Q: The target is tubulin-specific chaperone A from Trichonephila: MDAETAKALRGRAKAALTGTKNFIEKDEQIFNNNNISNKLEKLELIYTEFDQADAALPFESSEMEEFEAKYYETKAKLQNILENLSVRTNVYMIIQMCF

The starting minibinder is: SKEYKKRKRISKELIDILDEYEDVLDYELQLEIANVAINDPTEEKLKKLKKKVKEAKLKKEKENQ

Co-folded model of the target and the binder:
């Protein structure tokens, strides 16, 4: 992978991560198991793209530390949302069992 | 080839824009620039994206006033 392709791919991964963060932070965003699970899968692809591209650039120019901090923060938020959705589903199932 | 060198130049200009103007560009425009640089660097798309970048720079300058 040449350096210019690597810079473009790293830039794309950074922008995509920001897009995922903005999805979570949008007040009117509707969350369901499908769209959160999809975002988590895409987040792993974003990380892989960043890692491969950043590794192809000089280590002095590495942005991995900053990227990983944002990645783990974003991932934790998505996992928390997914966990809350599971709790809501379980409460509904318990109510159904009572009737 | 001559076409390859033209595409490479356009791609480099777009990548340089990404690096230089990261703080000015919203993530949607950054994605568009990166995708064009990787997949389809044409003079037409370069012109269009430069216009969008100029507009984003102008908007940012007004916000700082």
């Amino acid at each position: 992978m040449d350096a210019e392709t690597a810079k473009a791919l790293r830039g794309r991964a950074k922008a995509a991560l920001t897009g995922t963060k903005n999805f979570i932070e949008k007040d009117e965003q509707i969350f369901n198991n499908n769209n959160i699970s999809n975002k988590l899968e895409k987040l792993e692809l974003i990380y892989t793209e960043f890692d491969q591209a950043d590794a192809a650039l000089p280590f002095e120019s590495s942005e991995m530390e900053e990227f990983e901090a944002k990645y783990y923060e974003t991932k934790a938020k998505l996992q928390n949302i997914l966990e809350n959705l599971s709790v809501r589903t379980n409460v509904y199932m318990i109510i159904q069992m009572c009737f | 080839s001559k076409e390859y060198k033209k595409r490479k130049r356009i791609s480099k200009e777009l990548i340089d824009i990404l690096d230089e103007y990261e703080d000015v560009l919203d993530y949607e425009l950054q994605l568009e620039i990166a995708n064009v640089a990787i997949n389809d660097p044409t003079e037409e798309k370069l012109k269009k994206l430069k216009k969008k970048v100029k507009e984003a720079k102008l908007k940012k300058e007004k916000e700082n006033q």

A: All structures and binding effects here are model predictions, so experiments might show something different.

Q: The first mutant is K12Y+N35F. Binder Lys12 packs against target Glu4, and binder Asn35 hydrogen-bonds to target Arg12. What happens?

A: The modelled interface deteriorates sharply, leaving no reliable binding pose. Phenylalanine cannot keep that hydrogen bond and tyrosine removes a positive charge near an acid, so either swap could be responsible.

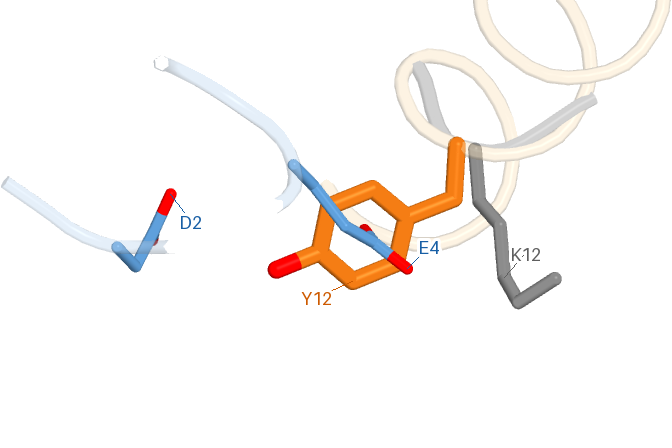
K12Y is overlaid on the earlier pose near target Asp2 and Glu4, with the old side chain gray, the new one orange and target residues blue. Here and below, any dashes link polar atoms that lie close in one sampled model; the text follows the consensus of the predictions, so the two can differ.

Q: What about E22Q+Y27K? Binder Glu22 forms a salt bridge with target Lys14, while binder Tyr27 lies against target Ala15, Thr18, Gly19 and Asn22.

A: This is predicted to be strongly deleterious, and the binder has no convincing placement. Losing the salt bridge, adding positive charge near a basic target helix, or both may explain it.

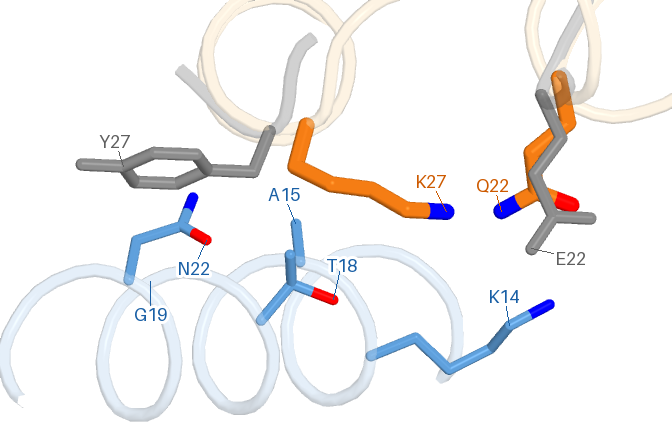
Y27K and E22Q are shown with target Lys14, Ala15, Thr18, Gly19 and Asn22.

Q: How does D19R fare? Binder Asp19 only grazes target Lys7.

A: It is expected to reduce affinity greatly, with no dependable pose. The arginine probably repels target Lys7 and Arg10, suggesting that charge matters even with little direct contact.

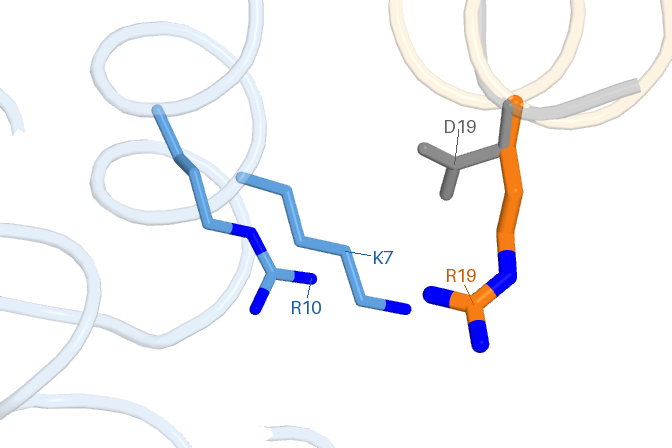
D19R is overlaid on the earlier pose beside target Lys7 and Arg10.

Q: And Y27D, replacing the binder tyrosine that covers target Ala15, Thr18, Gly19 and Asn22?

A: The modelled interface deteriorates. Aspartate touches target Thr18 and Gly19 and hydrogen-bonds to Asn22, but leaves Ala15, while binder Ile15 loses target Glu4. The new bond may not repay the cost of partly burying a charge.

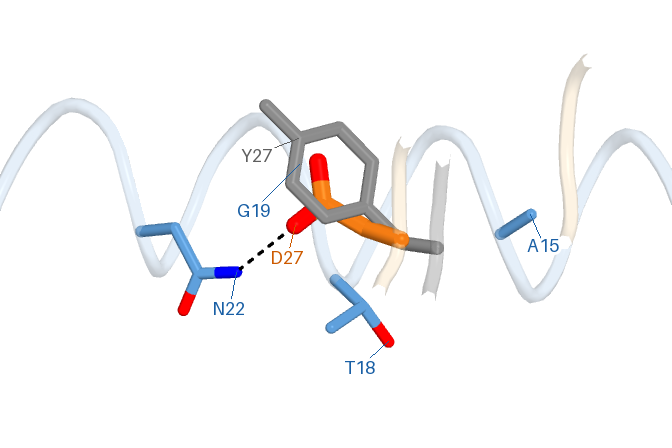
Y27D is shown with target Ala15, Thr18, Gly19 and Asn22.

Q: In E22F+L31F, the binder's Glu22 starts out paired with target Lys14, and its Leu31 rests on target Arg12, Ala15 and Ala16. What follows?

A: The pair is predicted to be deleterious. Phe22 packs against target Lys14 and Ala15, and Phe31 keeps Arg12 and Ala15 but loses Ala16. Binder Leu18 gains target Gly11, and binder Gln30 gains Ala15 and a hydrogen bond to Thr18. These additions apparently cannot offset the lost salt bridge or altered fit at 31.

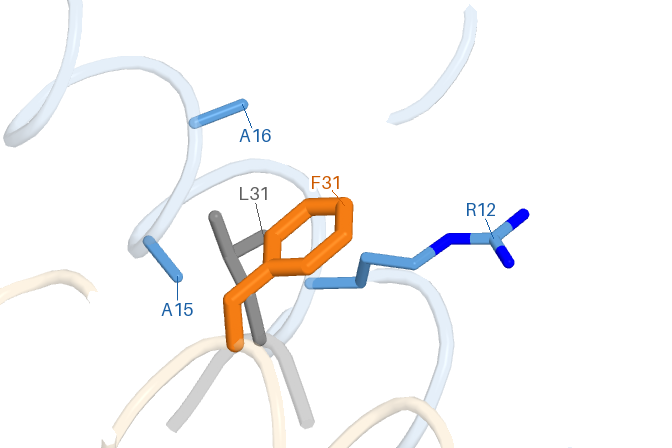
L31F is shown with target Arg12, Ala15 and Ala16.

Q: What does A34V do? Binder Ala34 sits against target Arg12.

A: Expected affinity falls steeply, and no trustworthy pose emerges. There may be too little room here for a branched side chain.

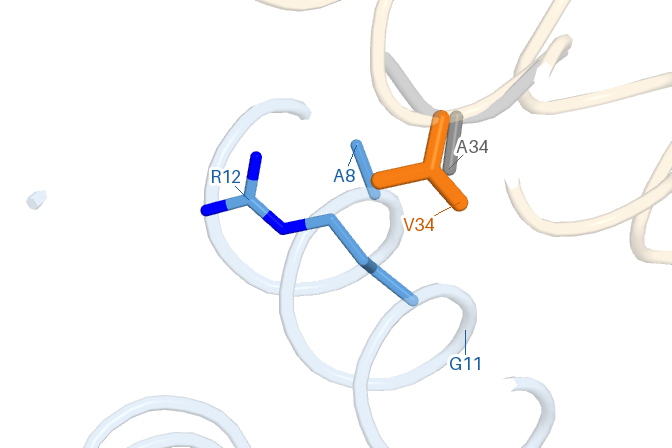
A34V is overlaid on the earlier pose near target Ala8, Gly11 and Arg12.

Q: Take Y27S+L31I. Binder Tyr27 spans target Ala15, Thr18, Gly19 and Asn22, and binder Leu31 meets target Arg12, Ala15 and Ala16.

A: The modelled interface improves, and this becomes the working design. Ser27 just brushes target Ala15 and Gly19, while Ile31 packs against Ala15 and Ala16. Binder Leu18 gains target Gly11 and binder Gln30 gains Ala15, though binder Ile38 loses Arg12. The helices may settle together differently, but neither swap can take the credit alone.

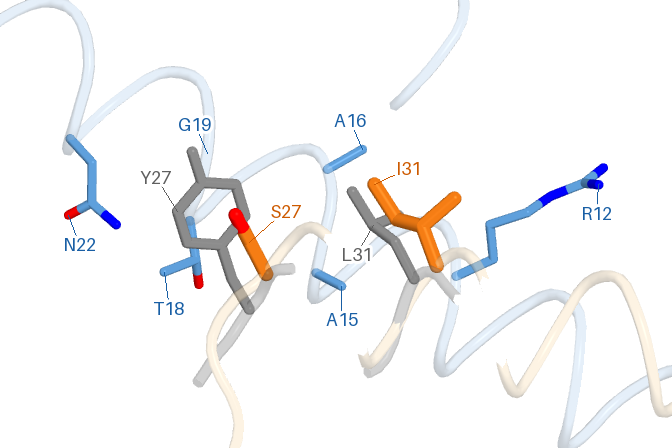
Y27S and L31I are shown with target Arg12, Ala15, Ala16, Thr18, Gly19 and Asn22.

Q: How about K8N+N35L? Binder Lys8 makes a salt bridge with target Asp2, and binder Asn35 hydrogen-bonds to target Arg12.

A: The predicted effect is severely deleterious, with the pose left uncertain. Asparagine lacks the charge and leucine the polar group, so either lost interaction could matter.

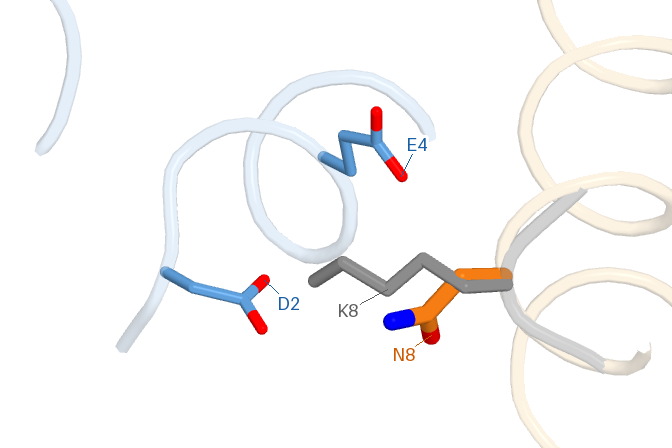
K8N is overlaid on the earlier pose near target Asp2 and Glu4.

Q: What happens with I15V? Binder Ile15 packs against target Glu4, Lys7 and Ala8.

A: It is expected to enhance affinity and joins the working design. Valine keeps target Lys7 and Ala8 but drops Glu4. A smaller nonpolar group may fit more comfortably, although the contacts alone do not explain the gain.

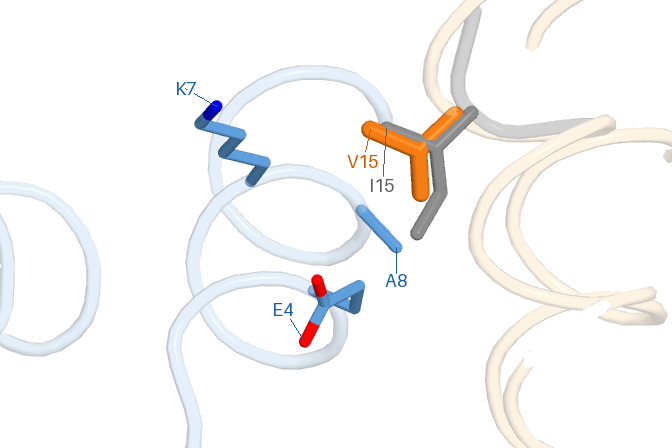
I15V is shown with target Glu4, Lys7 and Ala8.

Q: And S11K+D19E? Neither Ser11 nor Asp19 of the binder has a steady contact with the target.

A: This mutant is predicted to be beneficial, and both swaps enter the working design. Lys11 forms a salt bridge with target Asp2, packs against Glu4 and hydrogen-bonds to Thr5. Glu19 lightly touches target Lys7 and Arg10. Binder Val15 now reaches target Glu4, though binder Asp16 also comes near that like charge. Both swaps match nearby target charges, which plausibly helps, but their contributions are not separated.

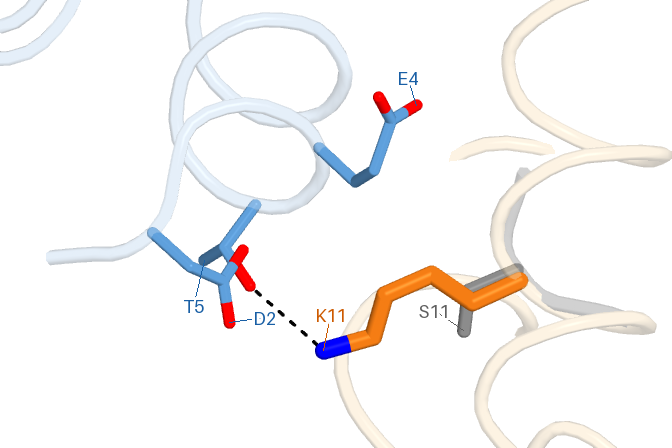
S11K is shown with target Asp2, Glu4 and Thr5.

Q: Consider L18Q+I38Y. Binder Leu18 skims target Ala8 and Gly11, and binder Ile38 rests on target Ala8 and Leu9.

A: The modelled interface deteriorates badly. Gln18 packs against target Gly11, and Tyr38 meets Thr5 and Leu9 but loses Ala8. Binder Asp16's unfavorable approach to target Glu4 disappears, evidently without compensating. The ring may fit poorly, or glutamine may weaken the binder's own hydrophobic packing.

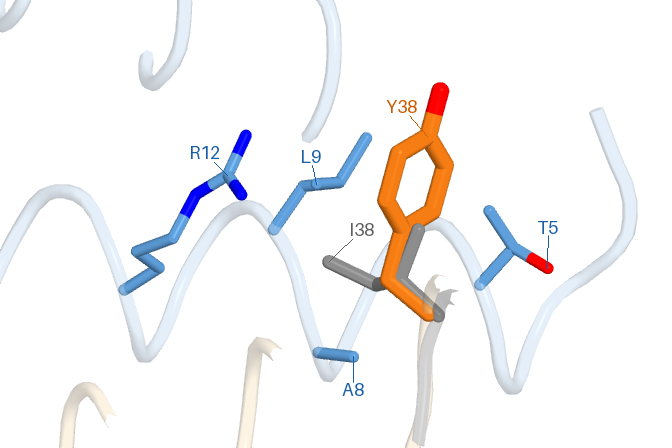
I38Y is shown with target Thr5, Ala8, Leu9 and Arg12.

Q: What of K12Y+V15H? Binder Lys12 now hardly reaches target Glu4, while binder Val15 contacts target Glu4, Lys7 and Ala8.

A: A large drop in affinity is expected, with no credible pose. Histidine may be too bulky and polar for valine's place, but K12Y also appeared in an earlier unfavorable mutant and could be responsible.

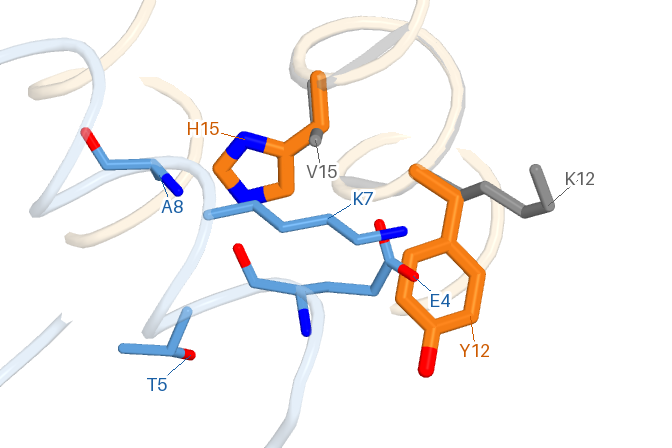
V15H and K12Y are overlaid on the earlier pose near target Glu4, Thr5, Lys7 and Ala8.

Q: How does K11F+I31K turn out? Binder Lys11 engages target Asp2, Glu4 and Thr5, and binder Ile31 lies against target Arg12, Ala15 and Ala16.

A: It is predicted to be highly deleterious, and the binder's position becomes unclear. Phenylalanine gives up lysine's polar interactions, while Lys31 would bring positive charge against target alanines and an arginine. Either could disrupt the fit.

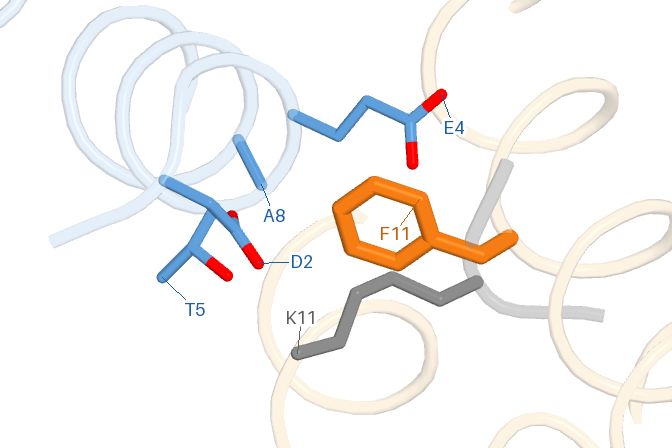
K11F is shown with target Asp2, Glu4, Thr5 and Ala8.

Q: And E22K+A34V? Binder Glu22 pairs with target Lys14, and binder Ala34 touches target Arg12.

A: The modelled interface deteriorates drastically, yielding no reliable pose. A34V was already strongly unfavorable alone, so any added harm from likely repulsion between binder Lys22 and target Lys14 is unknown.

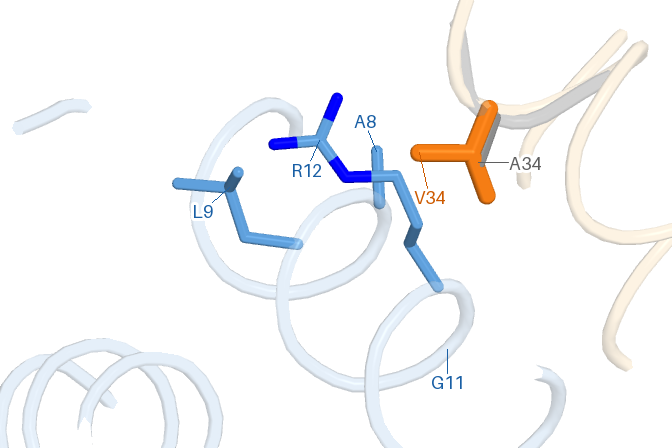
A34V is overlaid on the earlier pose near target Ala8, Leu9, Gly11 and Arg12.

Q: What comes of K11Q+I38L? Binder Lys11 contacts target Asp2, Glu4 and Thr5, and binder Ile38 packs against target Ala8 and Leu9.

A: This is predicted to be roughly neutral, so the working design stays. Gln11 keeps only target Glu4, but binder Lys8 takes up the salt bridge to Asp2. Leu38 touches target Thr5, Ala8, Leu9 and Arg12. The substitute bridge and broader packing may balance the losses.

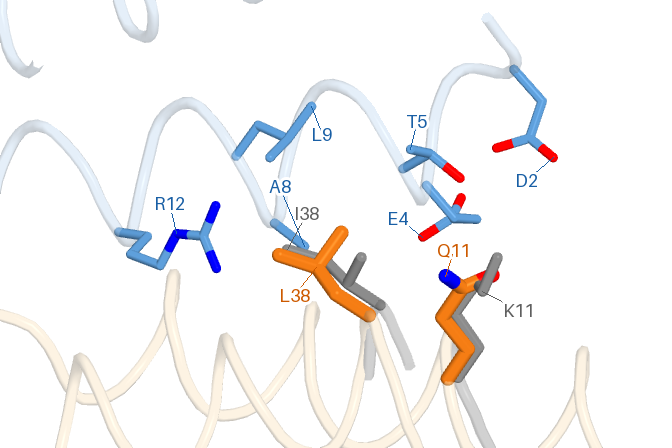
I38L and K11Q are shown with target Asp2, Glu4, Thr5, Ala8, Leu9 and Arg12.

Q: What about L18K+S27K? Binder Leu18 lightly contacts target Ala8 and Gly11, and binder Ser27 now sits against target Ala15 and Thr18.

A: The pair is expected to reduce affinity markedly, and no convincing pose remains. Both lysines add positive charge near a basic surface, and Lys18 may also disturb the binder's packing. Their effects cannot be separated.

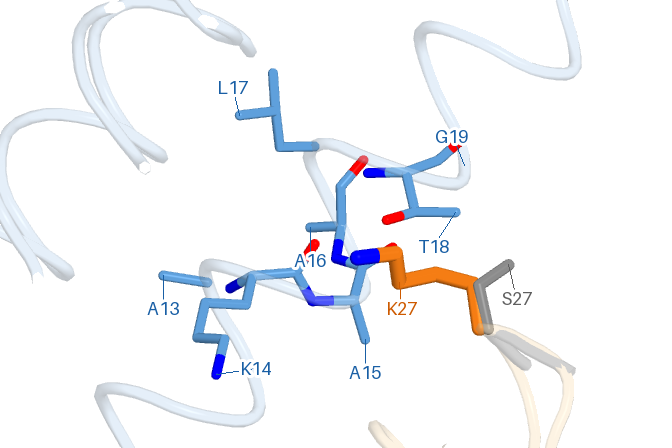
S27K is shown with the target stretch from Ala13 to Gly19.

Q: Which design is best overall?

A: The working design carrying S11K+I15V+D19E+Y27S+L31I, whose modelled interface is confident and far better than the starting one: SKEYKKRKRIKKELVDILEEYEDVLDSELQIEIANVAINDPTEEKLKKLKKKVKEAKLKKEKENQ

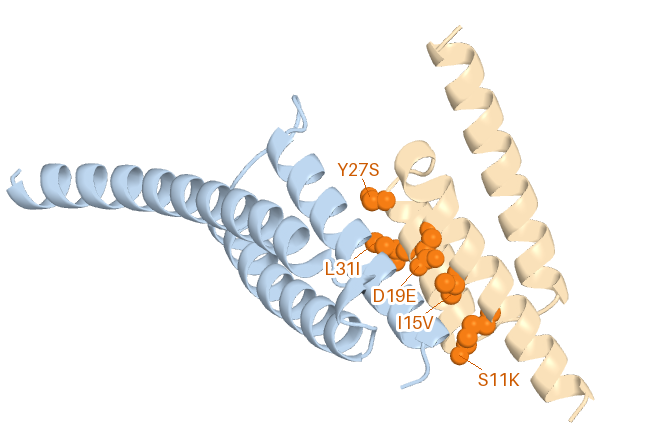
The final complex shows the target in pale blue and the binder in pale orange, with side chains that differ from the start as orange spheres.

Q: What does this target want from a binder?

A: The predictions favor compact nonpolar side chains against its N-terminal helix: binder Val15 on target Lys7 and Ala8, Ile31 on Ala15 and Ala16, Ala34 on Arg12, and isoleucine or perhaps leucine at 38 on Ala8 and Leu9. Small, neutral binder Ser27 works alongside Ile31, with Gln30 also covering target Ala15.

Around that patch, they favor matching charges and hydrogen bonds: binder Lys11, or possibly Lys8, for target Asp2, an acid at 19 near Lys7 and Arg10, Glu22 for Lys14, and Asn35 for Arg12. Support for binder positions 22 and 35 comes only from paired swaps.

The clearest things to avoid in the binder are arginine at 19, valine at 34 and aspartate at 27. Lysines at 18, 22, 27 or 31 and the aromatic replacements tried also look unfavorable, though each came with a second swap.